# Editing a minibinder against a Nocardia haemophore protein

The target is the haemophore haem-binding domain-containing protein from Nocardia ninae.

Target sequence: MQYHRVLAGILTIATLTLTGPALGAAHAAPPPVNKEEVKTCVNQELKDNNNRDYRVTDGELETLIKIVDAEIDKPRKSLNKAELKALRESVESQMRKQMPEASADSIDRIVENLPHYILDCVARARNKN

Starting binder: MLTPDERLDARIERVAERLLRRYADEFASVRGTESQVPLTALKVLLEQDDGDEEAARLYFEHPDRFRRVLARLYRRARRAGGSPAALAA

The two are predicted to dock like this:
Amino acid sequence: MQYHRVLAGILTIATLTLTGPALGAAHAAPPPVNKEEVKTCVNQELKDNNNRDYRVTDGELETLIKIVDAEIDKPRKSLNKAELKALRESVESQMRKQMPEASADSIDRIVENLPHYILDCVARARNKN
Amino acid sequence: MLTPDERLDARIERVAERLLRRYADEFASVRGTESQVPLTALKVLLEQDDGDEEAARLYFEHPDRFRRVLARLYRRARRAGGSPAALAA
Repeated sequence: MQYHRVLAGILTIATLTLTGPALGAAHAAPPPVNKEEVKTCVNQELKDNNNRDYRVTDGELETLIKIVDAEIDKPRKSLNKAELKALRESVESQMRKQMPEASADSIDRIVENLPHYILDCVARARNKN
Repeated sequence: MLTPDERLDARIERVAERLLRRYADEFASVRGTESQVPLTALKVLLEQDDGDEEAARLYFEHPDRFRRVLARLYRRARRAGGSPAALAA
């Protein structure tokens, strides 16, 4: 357990929101990440790769950012391959429901990378410097 | 004598070089944009079964510093011989 502080950026995002018993301590809660900063960061990544890796409309980009907002709020126990898979499945399910005009290829390519954009942007927002 | 910051930079440089070397094929597909270098690094750090735990830790604890070092090493490798992944075929 003590050896896992090394992944604090990842664990901070997922596990600190999930460590509910630790919230009993007055200072146990992690500093909240600035969600608007994260969404701006993710939106930039999505725009930079649009029309190169996949093709979605501006309206679909807005929908993707709403999906990101919901995923930032979800508690996670840790970050590993299983949690990454679960995040991908959640994103895919929401995209298929909310973006019916998006091609399967665009959904697949976004599902492959959007979880990484989220995790990178959260780590960067929390660990500037 | 190295300061703590200099020791950190040296550690990040060692692990970033190791990533570029070990996953040369993955980095070879990065063309024309440095924005793809961090994504490639995240993919190899998060998805590989025997991933480099030290490199993953350093990335997520010091993401901006890691990204700067990785970009510098990537550019250096491109200038010297084309691609850091030129070793993979």

Every structure and binding outcome here is a computational prediction, and none has been measured.

## Step 1: p.Tyr59Thr

Does p.Tyr59Thr make the binder better, worse, or equivalent?

Result: A far worse binder is predicted. Binder Tyr59, in helix 4, lies against target Asp120 and hydrogen-bonds to it. With threonine, probably too short to do the same, no reliable complex emerges. The starting design remains the incumbent, the best so far.

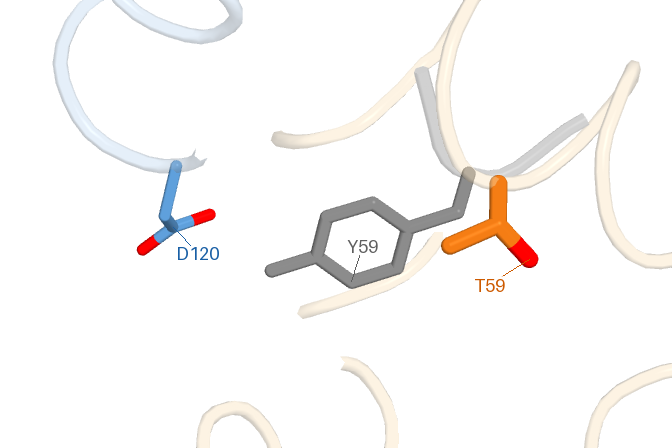
p.Tyr59Thr near target Asp120, with the old side chain gray, the new one orange and the target blue. Dashes in these pictures mark polar contacts in a single prediction; the discussion ignores those that don't recur across predictions.

## Step 2: p.Glu47Pro

What's the verdict on p.Glu47Pro?

Result: Unfavourable, with much weaker predicted binding. Binder Glu47 forms a salt bridge with target Arg88 and a hydrogen bond with target His116. Proline's side chain offers neither and may distort helix 3; the binder's placement becomes uncertain.

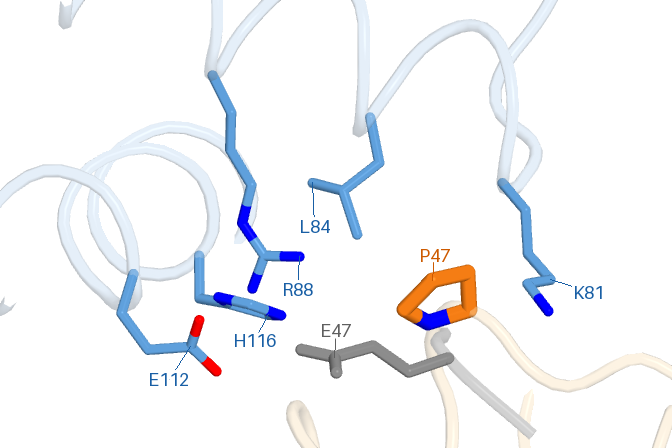
p.Glu47Pro near target Arg88 and His116.

## Step 3: p.Glu61Phe

True or false: p.Glu61Phe would cost the binder some predicted binding.

Result: True, a great deal. Binder Glu61, in helix 4, only grazes target Leu7, yet phenylalanine leaves no convincing complex. The contacts don't explain this.

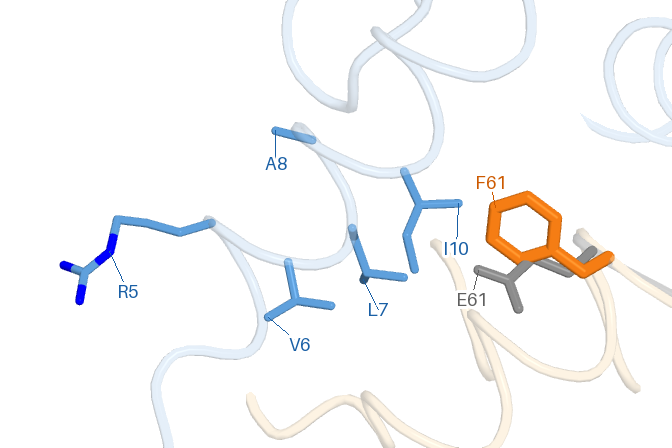
p.Glu61Phe with target Val6, Leu7 and Ile10.

## Step 4: p.Leu42Met

Evaluate p.Leu42Met: better binder, worse binder, or equivalent?

Result: Far worse, as modelled. Binder Leu42, in helix 3, rests against target His116 and Asp120. Methionine is also hydrophobic, but no dependable fit is found, suggesting that shape matters here.

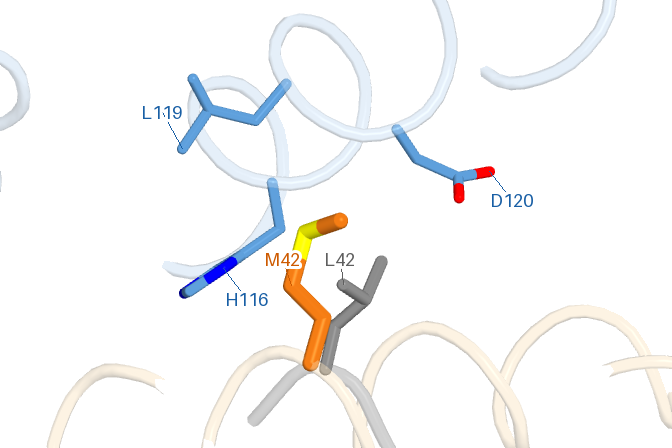
p.Leu42Met with target His116, Leu119 and Asp120.

## Step 5: p.Arg57Val

What's the verdict on p.Arg57Val?

Result: Unfavourable: computed binding falls sharply. Binder Arg57 merely brushes target Leu7, so contacts hardly explain why the variant cannot be placed reliably. Valine's lower helix propensity might unsettle helix 4.

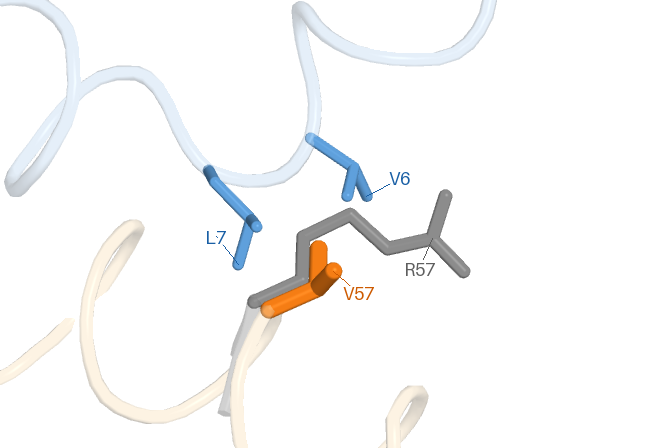
p.Arg57Val near target Val6 and Leu7.

## Step 6: p.Tyr59Phe

True or false: p.Tyr59Phe would weaken predicted binding.

Result: True, severely. Phenylalanine keeps the ring of binder Tyr59 but drops its hydroxyl, and no trustworthy complex results. The hydrogen bond to target Asp120 probably matters, needing both a hydroxyl and the reach that threonine lacks.

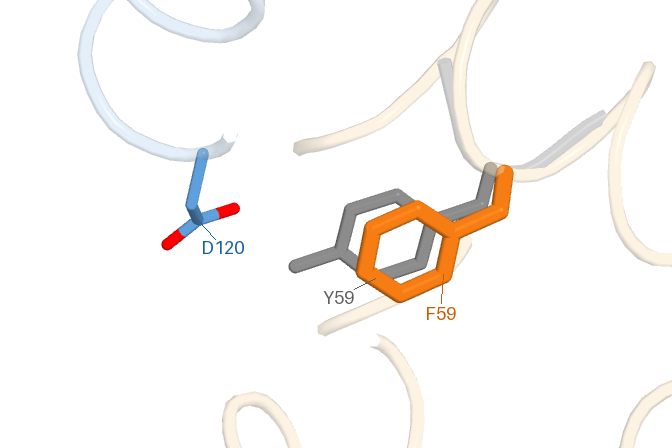
p.Tyr59Phe beside target Asp120.

## Step 7: p.Glu47Gln

Evaluate p.Glu47Gln: better, worse, or equivalent?

Result: A much worse binder is expected. Glutamine matches binder Glu47 in size and can hydrogen-bond, but cannot form its salt bridge with target Arg88. Placement becomes uncertain, as with proline, which points to a need for negative charge.

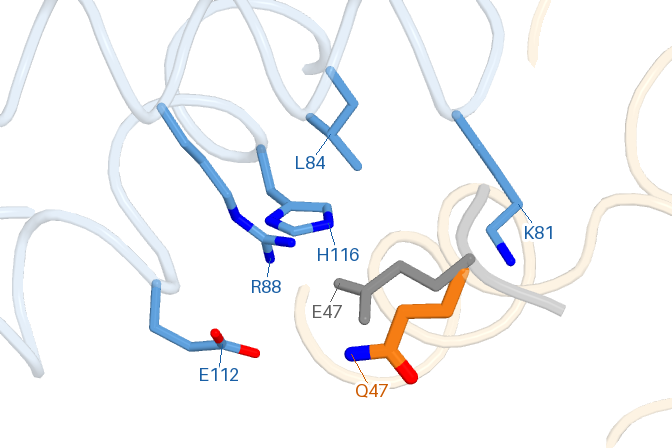
p.Glu47Gln near target Arg88 and His116.

## Step 8: p.Arg65Leu

What's the verdict on p.Arg65Leu?

Result: Favourable: predicted binding improves, and this becomes the incumbent. Neither arginine nor leucine at this helix 5 position keeps contact with the target. Elsewhere, binder Leu46 now meets target Asn80, and binder Phe60 meets target Leu119. The benefit looks indirect, perhaps arising from how the binder's helices settle together.

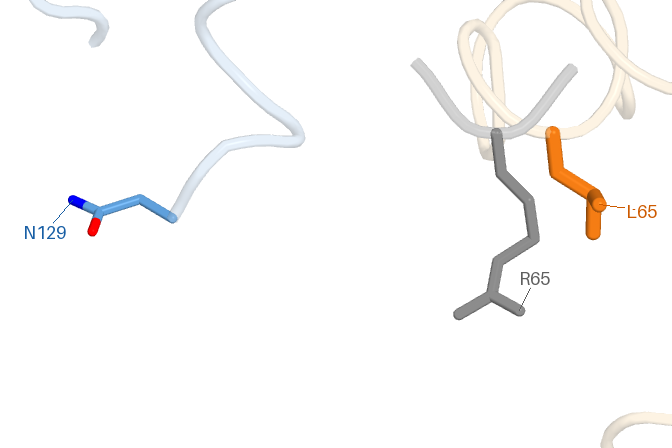
p.Arg65Leu with target Asn129.

## Step 9: p.Leu42Tyr

True or false: p.Leu42Tyr would cost some predicted binding.

Result: True, much is lost. Tyrosine's large ring may not fit where binder Leu42 meets target His116 and Asp120, and the variant has no well-defined position on the target.

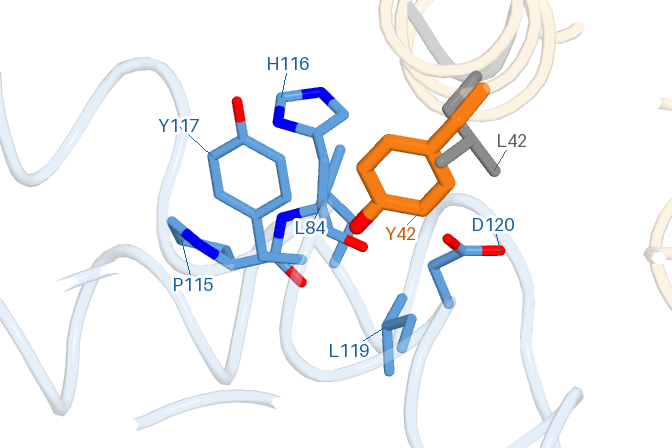
p.Leu42Tyr among target Pro115, His116, Leu119 and Asp120.

## Step 10: p.Leu42Ser

Evaluate p.Leu42Ser: better binder, worse binder, or equivalent?

Result: Better, by prediction, so the edit joins p.Arg65Leu in the incumbent. Serine gives up leucine's contact with target Asp120, but stays against target His116 and adds a hydrogen bond to it. A small hydroxyl-bearing side chain plausibly suits that polar ring.

Nearby, binder Lys43 gains packing against target Glu112, and binder Leu46 against target His116, while binder Phe60 leaves target Ala123.

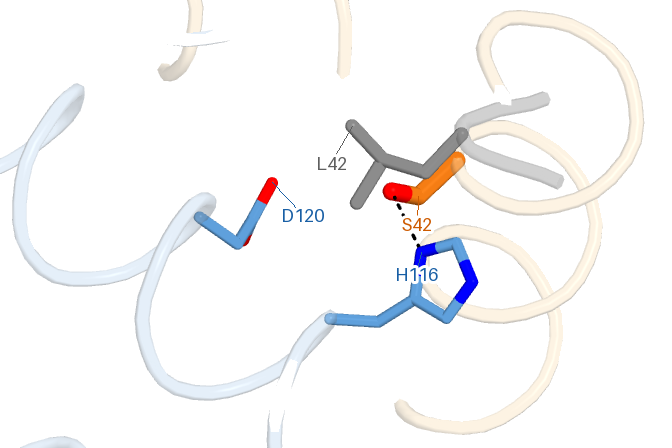
p.Leu42Ser beside target His116 and Asp120.

## Step 11: p.Asp49Gln

What's the verdict on p.Asp49Gln?

Result: Unfavourable, with weaker modelled binding. Binder Asp49, in a loop, forms a salt bridge with target Lys81. Neutral glutamine finds no lasting partner, so the missing charge pair is the likely cost.

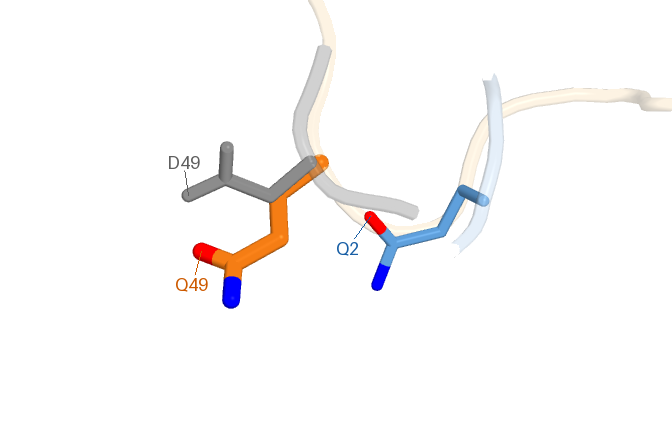
p.Asp49Gln with target Gln2.

## Step 12: p.Asp64Tyr

True or false: p.Asp64Tyr would reduce computed binding.

Result: True, drastically. Binder Asp64, in helix 5, pairs with positively charged target Arg124. Tyrosine removes the charge and adds bulk, and either could explain the absence of a credible complex.

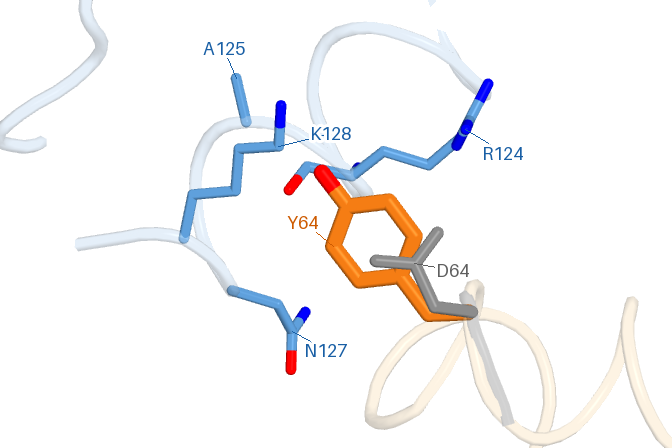
p.Asp64Tyr near target Arg124, Asn127 and Lys128.

## Step 13: p.Pro63Val

Evaluate p.Pro63Val: better, worse, or equivalent?

Result: About equivalent in predicted binding, so the incumbent keeps proline. Both residues at this helix 5 position nestle against target Ala123, Arg124 and Asn127, although the variant loses packing between binder Tyr59 and target Asp120. A compact nonpolar side chain seems sufficient.

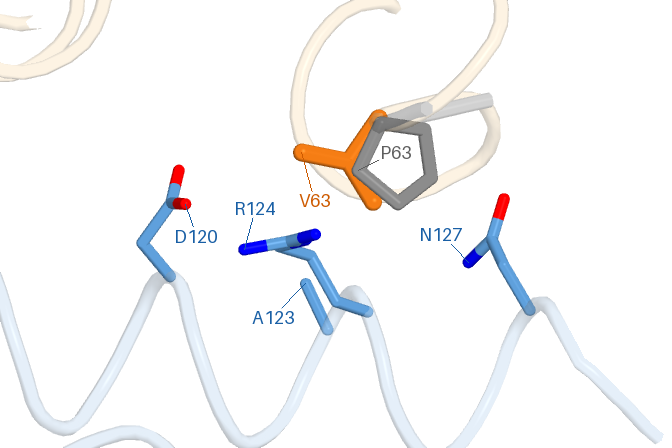
p.Pro63Val with target Ala123, Arg124 and Asn127.

## Step 14: p.Leu46Asp

What's the verdict on p.Leu46Asp?

Result: Unfavourable: far weaker binding is expected. Binder Leu46, in helix 3, sits against target Asn80 and His116. Aspartate yields no reliable arrangement, perhaps because it offers less packing surface and its charge is costly to shield from water.

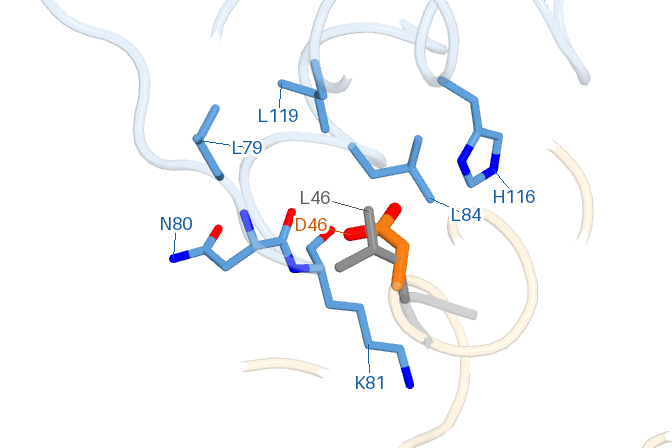
p.Leu46Asp among target Asn80, Leu84, His116 and Leu119.

## Step 15: p.Gln48Asn

True or false: p.Gln48Asn would cost the binder some modelled binding.

Result: True, and the loss is large. Binder Gln48, in a loop, only skims target Lys81, and the shorter asparagine holds no consistent contact. The binder shifts, its Ser35 hydrogen-bonding to target Arg52 and its Arg67 pairing with target Glu45. These contacts leave the loss unexplained.

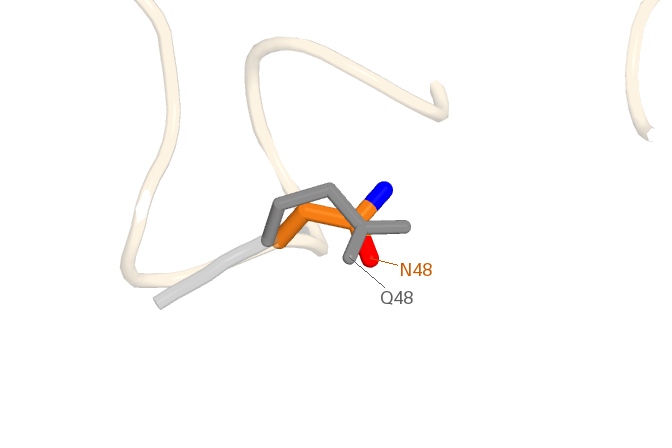
p.Gln48Asn, with no target residue near enough to draw.

## Step 16: p.Ser42Thr

Evaluate p.Ser42Thr: better binder, worse binder, or equivalent?

Result: Far worse, as computed. Threonine touches target Pro115 and His116 but lacks serine's hydrogen bond, possibly because its extra methyl group misdirects the hydroxyl. The binder moves: its Leu46 reaches target Lys81, while its Glu47 and Tyr59 lose their packing against target His116 and Asp120, respectively.

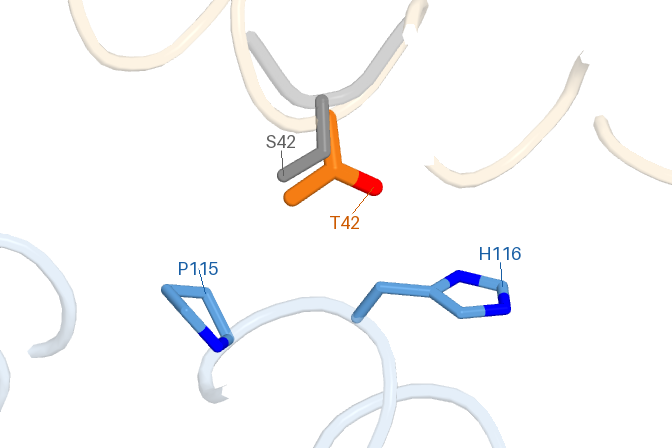
p.Ser42Thr beside target Pro115 and His116.

## Step 17: p.Phe60Met

What's the verdict on p.Phe60Met?

Result: Unfavourable, with a steep drop in predicted binding. Binder Phe60, in helix 4, lies against target Leu79 and Leu119. Methionine instead touches target Ala123 and makes a backbone hydrogen bond to target Asn127.

As the binder shifts, its Leu46 trades target Asn80 for Leu119, and its Tyr59 and Arg67 lose packing against target Asp120 and Arg124, respectively. The rigid ring may anchor the binder on the two target leucines better than a flexible chain can.

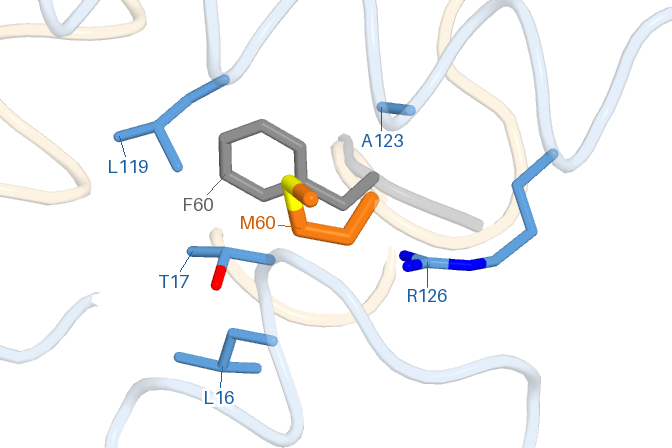
p.Phe60Met with target Leu119, Ala123 and Arg126.

## Step 18: p.Ser42Met

True or false: p.Ser42Met would weaken predicted binding.

Result: True, greatly. Methionine has no hydroxyl to replace the bond from binder Ser42 to target His116, and its length may crowd the site. As in step 4, no dependable complex emerges.

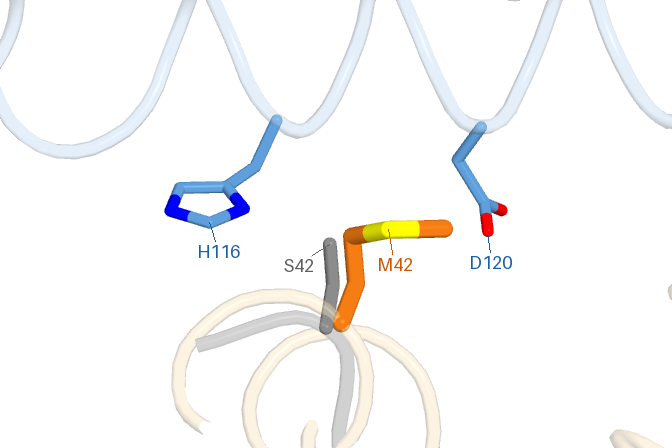
p.Ser42Met near target His116 and Asp120.

## What this target wants

The best design carries p.Leu42Ser/p.Arg65Leu. Its interface is modelled with confidence, and it is predicted to bind far better than the start.

Final binder: MLTPDERLDARIERVAERLLRRYADEFASVRGTESQVPLTASKVLLEQDDGDEEAARLYFEHPDLFRRVLARLYRRARRAGGSPAALAA

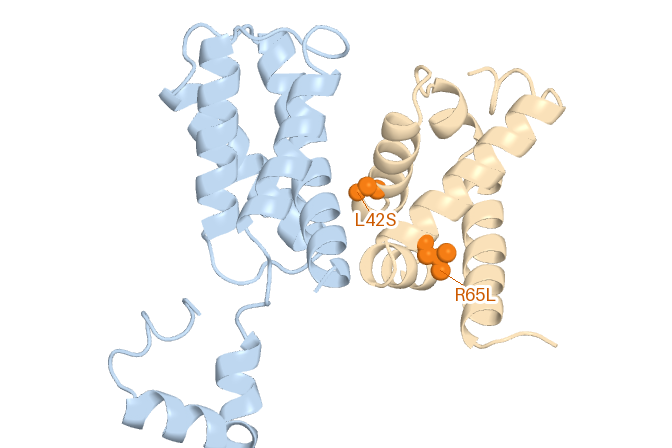
The final complex, with the target pale blue, the binder pale orange and the side chains changed by p.Leu42Ser/p.Arg65Leu as orange spheres.

The predictions favour an interface built around the target helix bearing His116, Asp120 and Arg124. From binder helix 3, Leu39, Ser42, Lys43, Leu46 and Glu47 all meet target His116. Binder Lys43 also forms a salt bridge with target Glu112, and binder Gln36 hydrogen-bonds to target Asn49, though neither position is tested.

At binder position 42, serine does best. Leucine is workable, whereas threonine, methionine and tyrosine fare badly, so neither size nor polarity alone is a guide. The predictions also favour tyrosine at binder position 59 for its hydrogen bond, and leucine at 46 and phenylalanine at 60 for packing. Position 63 accepts proline or valine, and leucine at 65 appears to help indirectly.

Binder Glu47, Asp49 and Asp64 are best kept acidic, facing target Arg88, Lys81 and Arg124, while the untested binder Arg67 pairs with target Asp120. The predictions argue against neutralising those acids or putting an acid at binder position 46. They also warn against assuming that peripheral residues are free to change: the edits at binder Gln48, Arg57 and Glu61 each cost much predicted binding.